# Nanobody design against a DUF4183 protein

The target was a DUF4183 domain-containing protein from Bacillales, and the sequence used may be just one domain of it. The site combined strand residues, neighboring loops and a small part of a helix. The binder was a 124-residue nanobody with three binding loops, CDR1, CDR2 and CDR3.

Target sequence: MENMFSSKKASFIPQPFLSLPKAQCGPKRLFIHPQQVDALTFYTLSDGQKRVYASIDALHGHGTNIILNPDEVSYMNLFINGILQSKQSYDVINGQLVIHTEDVPIKGTPIILQMLSIR

Starting nanobody: QVQLVESGGGLVQTGDSLRLSCAASGRTDYILNMGWFRQAPGKERELVAAIMVASGTTYYADFAKGRFTISRDNAKNMLYLRMSSLKPEDTAVYYCAAEGVPPRSRGGKTEYYWGQGTQVTVSS

Residues are numbered sequentially along each chain, not by an antibody scheme. Every verdict on binding came from a calculation on a predicted structure, and neither was measured. Each mutant was made from the best design so far and compared with it.

## CDR1 and the target's strands

The first mutant combined Leu32Arg and Asn33Trp in CDR1 and was less likely to bind, by the model. Leu32 had packed against target Val52, Ile93, Gln96 and Val98, while Asn33 only grazed Asn94 and Gln96. The mutant could not be placed reliably. A charge on that largely nonpolar patch may have been costly, but so may the tryptophan's bulk.

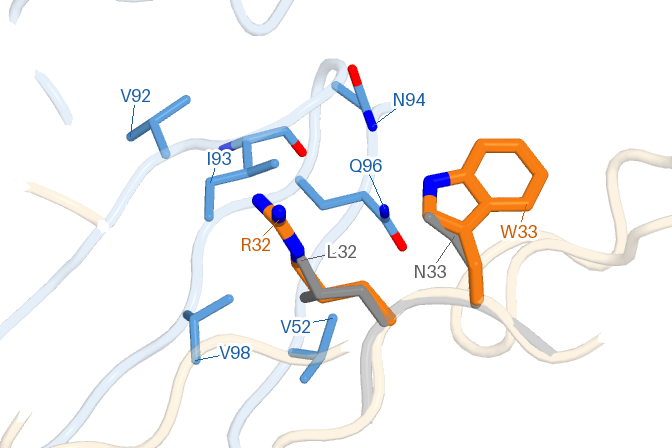
Leu32Arg and Asn33Trp are laid onto the earlier pose near target Val52, Ile93, Asn94 and Gln96, with old side chains gray, new ones orange and target residues blue. Here and below, any dashes link polar atoms that lie close in one sampled model; some don't hold up in repeat predictions, and the text doesn't count them.

Pairing Leu32Arg with Ser55Gln in CDR2 also lowered the modelled likelihood of binding. Binder Ser55 had lain at the margin, brushing target Ala54 and Ile56. No dependable pose emerged. The lost leucine packing was a shared suspect in both mutants, though neither isolated it.

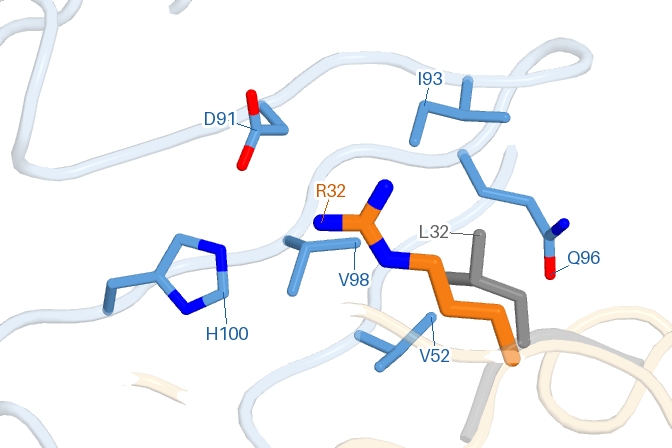
Leu32Arg is overlaid on the earlier pose beside target Val52, Ile93, Gln96 and Val98.

With Asn33Tyr in CDR1 and Arg106Asp in CDR3, the design was about as likely to bind as before, by the model, and neither substitution was kept. Tyr33 skimmed target Asn94 and Gln96 just as the asparagine had. Asp106 gave up the arginine's faint contact with target Gln88, and binder Val101 stopped packing on target His100. The aromatic ring seemed to fit without adding anything.

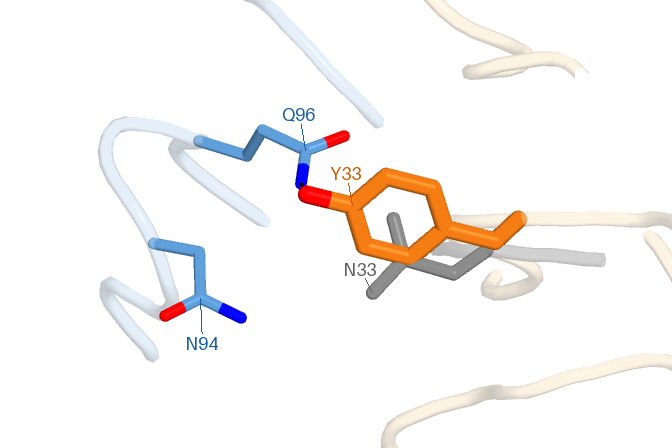
Asn33Tyr is shown with target Asn94 and Gln96.

## CDR2 and the edge of the site

Met52His, in CDR2, left the nanobody less likely to bind in the model. The methionine had made only light contact with target Asn94 and Gln96, yet the mutant's placement was uncertain. A rigid, polar ring may have fitted poorly where a flexible chain could adapt.

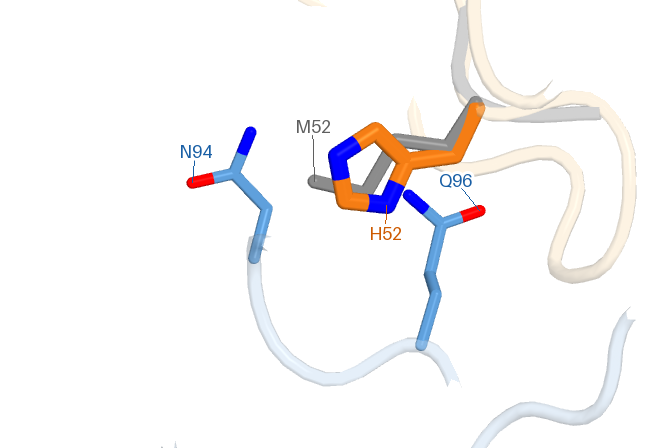
Met52His is laid onto the earlier pose next to target Asn94 and Gln96.

The model also rated Ser55Trp less likely to bind. The serine had scarcely met target Ala54 and Ile56, and with tryptophan there was no trustworthy pose. Crowding was a plausible cause, since a light contact need not mean there is room for a large ring.

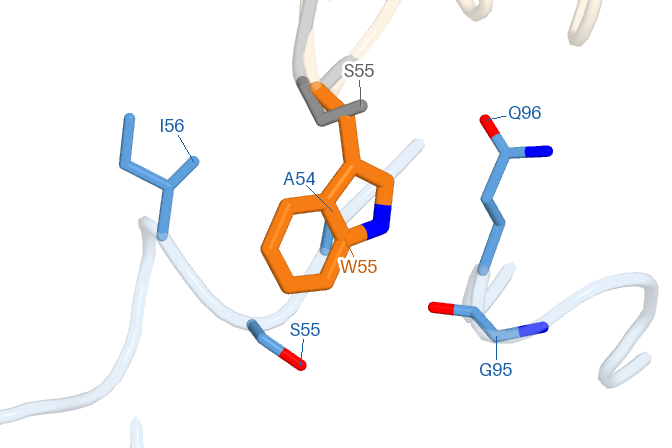
Ser55Trp is overlaid on the earlier pose near target Ala54, Ile56 and Gln96.

## CDR3 near His100, and CDR1 near Arg51

Val101Glu with Arg106Glu, both in CDR3, made binding less likely by the model. Val101 had packed on target Ile93 and His100, and Arg106 had grazed Gln88. The mutant found no convincing pose. Glu101 would have brought a negative charge close to target Asp91, although the charge reversal at 106 could also have contributed.

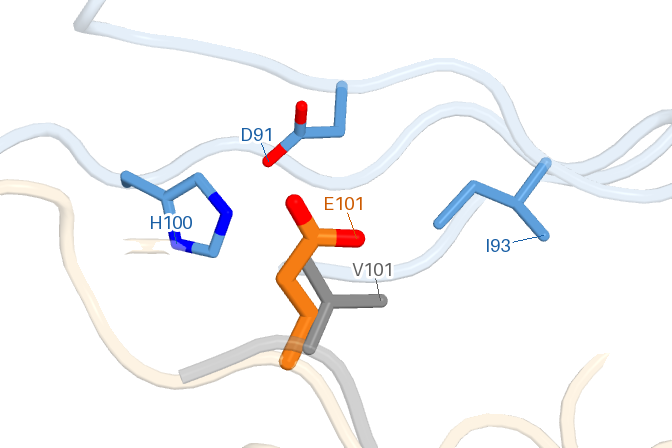
Val101Glu is laid onto the earlier pose beside target Asp91, Ile93 and His100.

A mutant carrying Asp29Lys in CDR1 and Val101Gln was likewise predicted to be less likely to bind. Asp29 had packed against target Arg51 and formed a salt bridge with it, so lysine would have set like charges together. Glutamine replaced the compact valine on target Ile93 and His100 with a longer, polar chain. Without a reliable pose, neither explanation could be confirmed.

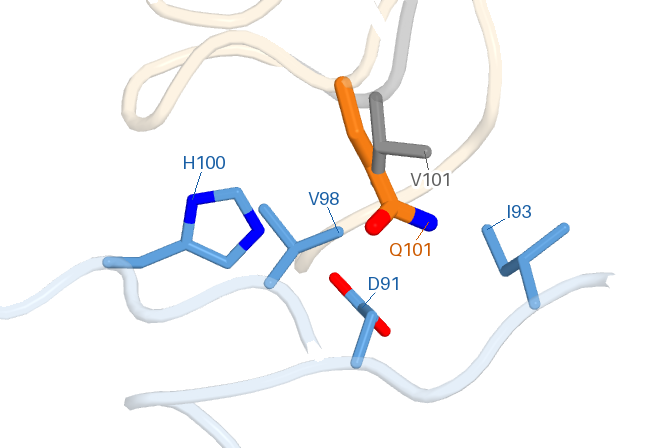
Val101Gln is overlaid on the earlier pose near target Asp91, Ile93, Val98 and His100.

The modelled chance of binding also fell for Asn33Ser with Val101Asn. These substitutions altered the light contact with target Asn94 and Gln96 and the valine's packing on Ile93 and His100. The model could not settle on a pose, so the contacts did not reveal which substitution mattered.

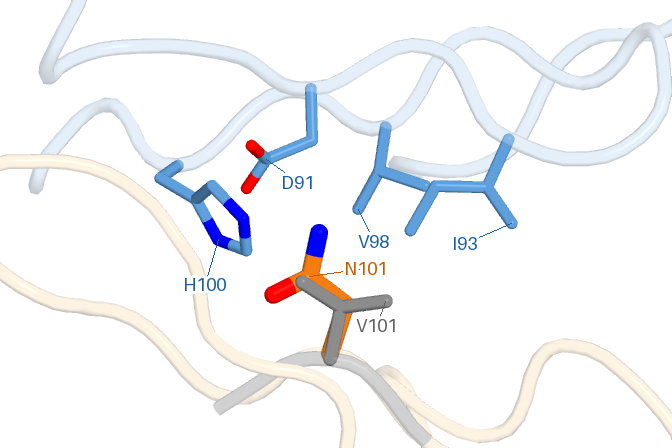
Val101Asn is laid onto the earlier pose with target Asp91, Ile93, Val98 and His100.

Asp29Ala was more likely to bind, by the model, and became the best design so far. The salt bridge to target Arg51 disappeared, but alanine still packed against that residue, and binder Val101 gained packing on target Val98. The ion pair was evidently dispensable. Exposed salt bridges often contribute little because water competes for both charges, and the smaller side chain may have let the loops settle more favorably.

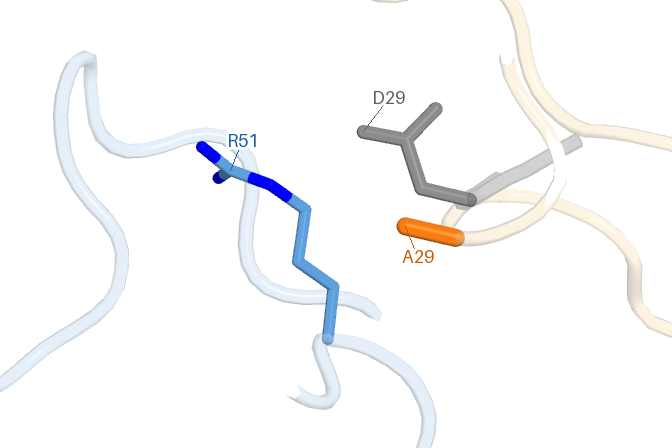
Asp29Ala is shown beside target Arg51.

## CDR1 against Val52

On the Ala29 background, Leu32Asn was far less likely to bind according to the model. Leucine had been packing on target Val52, Ile93 and Gln96, and the mutant lacked any credible pose. Asparagine is close to leucine in size but polar, so this single substitution suggested that the patch needed a hydrophobic partner. That reading also fitted both mutants carrying Arg32.

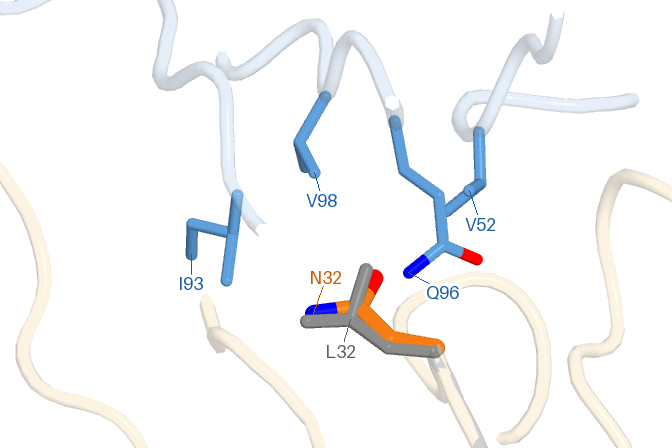
Leu32Asn is overlaid on the earlier pose among target Val52, Ile93, Gln96 and Val98.

Next door, Ile31Phe sharply reduced the predicted likelihood of binding. Ile31 had only brushed target Val52, and the mutant could not be positioned with confidence. So slight a contact did not explain the loss. Isoleucine may instead have supported the shape of CDR1.

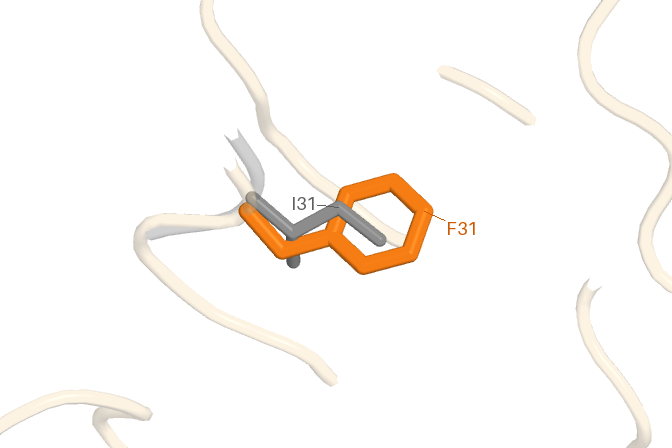
Ile31Phe is laid onto the earlier pose, with no target residue close enough to be drawn.

## CDR3 along the target's strands

Gly100Ser with Val101Asn, both in CDR3, raised the modelled likelihood of binding, and the pair was carried forward with Ala29. Binder position 100 made no steady target contact before or after. Val101 had packed on target Val98 and His100. In a shifted pose, Asn101 hydrogen-bonded to target Asp91 and His100, made a backbone hydrogen bond with His100, and packed on Asp91 and Ile93. Binder Pro103 also gained packing on His100.

An amide can both donate and accept hydrogen bonds, which suited these polar neighbors. Yet Val101Asn had fared worse alongside Asn33Ser, when Asp29 and Gly100 were still present. Its value therefore seemed to depend on context. Ser100 may have helped by restricting the loop's backbone, but neither substitution could take the credit alone.

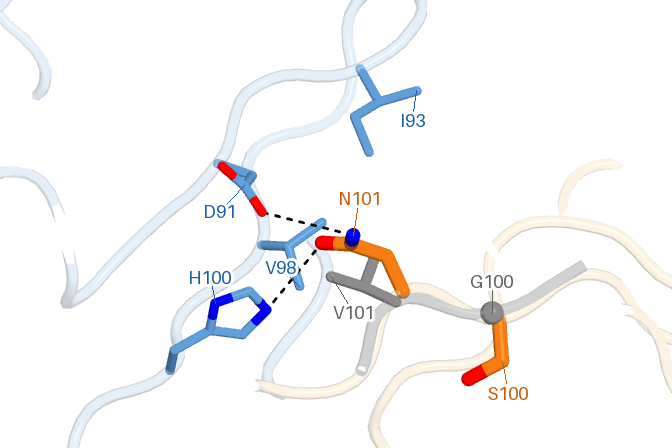
Val101Asn and Gly100Ser are shown with target Asp91, Ile93, Val98 and His100.

Leu32Arg with Pro103Lys gave a mutant that the model found much less likely to bind. It replaced both the leucine on target Val52, Ile93 and Gln96 and the proline on His100, and no reliable pose remained. The result agreed with the earlier losses at position 32, leaving the lysine's own effect unknown.

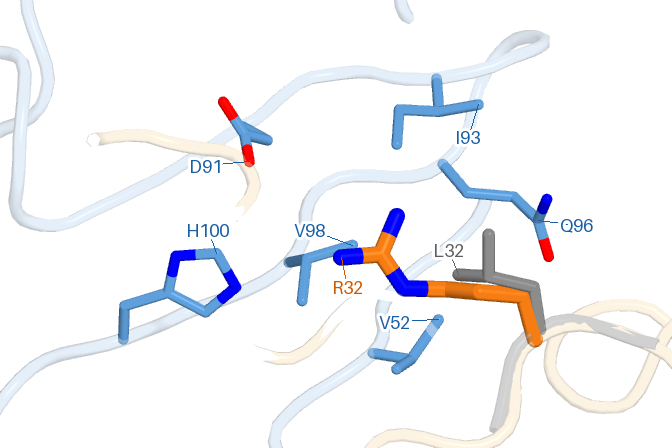
Leu32Arg is overlaid on the earlier pose near target Val52, Ile93, Gln96 and Val98.

Predicted binding also became far less likely with Ile31Thr and Pro103Phe. Ile31 had lightly touched target Val52, Pro103 had rested on His100, and the mutant's pose was unresolved. Losing proline's rigidity may have disturbed CDR3, but position 31 had already proved sensitive on its own.

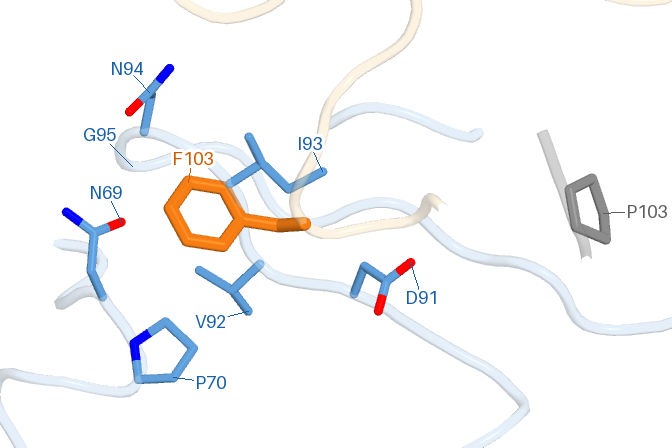
Pro103Phe is laid onto the earlier pose near target Asp91, Ile93 and Asn94.

## The Arg51 loop and the periphery

Ala29Val was much less likely to bind, by the model. In the shifted pose, Ala29 had only grazed target Arg51 and Val52, and with valine no dependable pose was found. Size alone was an unlikely cause, because aspartate had once fitted here. Valine's branching next to the backbone may have strained CDR1 or crowded the contact.

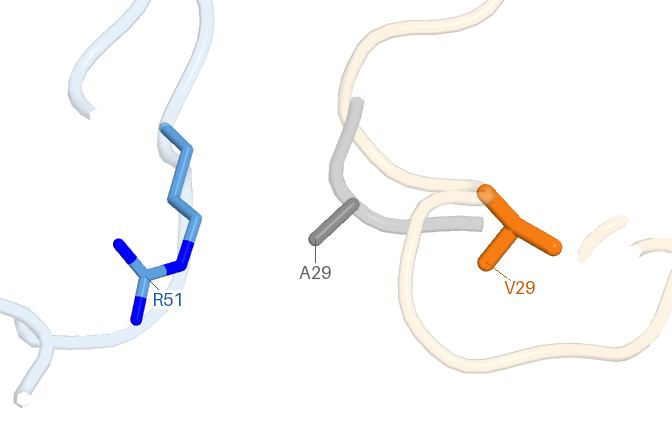
Ala29Val is overlaid on the earlier pose beside target Arg51.

Ala29Ser, together with Tyr112Asn in CDR3, made the design more likely to bind in the model, and both were kept. Ser29 packed on target Arg51, where alanine's contact had become faint. Neither tyrosine nor asparagine at 112 touched the target steadily. A small, unbranched, polar residue plausibly suited the arginine, but an indirect effect from position 112 could not be excluded.

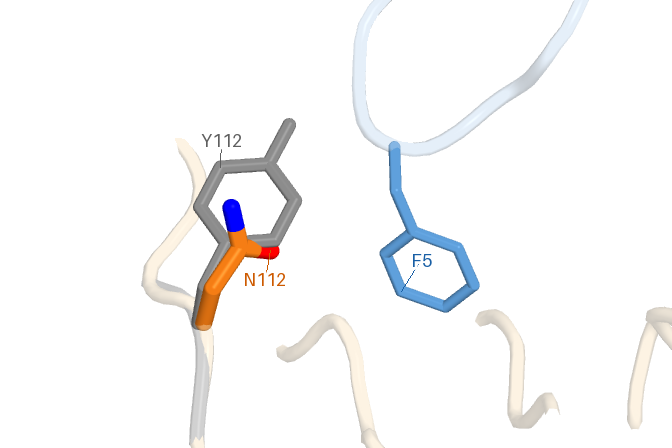
Tyr112Asn is shown near target Phe5, with the old binder laid onto the new pose.

## The interface as a whole

That last mutant was the best design overall, differing from the start by Asp29Ser, Gly100Ser, Val101Asn and Tyr112Asn. By the model it was far more likely to bind than the starting nanobody, although its predicted interface was only moderately confident.

Final nanobody: QVQLVESGGGLVQTGDSLRLSCAASGRTSYILNMGWFRQAPGKERELVAAIMVASGTTYYADFAKGRFTISRDNAKNMLYLRMSSLKPEDTAVYYCAAESNPPRSRGGKTENYWGQGTQVTVSS

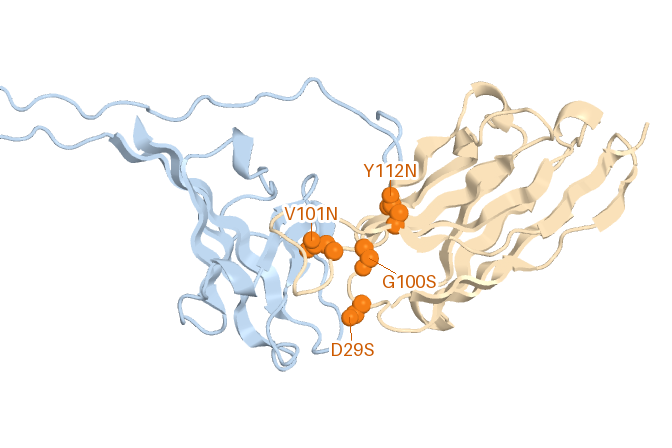
The final complex is shown with the target pale blue, the binder pale orange and the side chains that differ from the start as orange spheres.

The predictions favored a hydrophobic side chain at binder position 32, where leucine covered target Val52, Ile93 and Gln96. At 101 they favored asparagine, in the company of Ser100, hydrogen-bonding to target Asp91 and His100, with binder Pro103 also resting on His100. Facing target Arg51, they preferred a small, unbranched residue at 29, and no salt bridge was needed.

Several unchanged binder residues completed the modelled interface. Tyr30 hydrogen-bonded to target Arg51 and packed on it and His100, Met52 lay against Gln96, and Thr110 against Ile93. Binder Ala54 met target Val52, Tyr53 and Ala54.

The predictions argued against polar or charged residues at binder position 32, and against valine at 29, phenylalanine at 31, histidine at 52 and tryptophan at 55. Lysine at 29, glutamate or glutamine at 101 and replacements of Pro103 were also disfavored, though only ever in combination with other substitutions.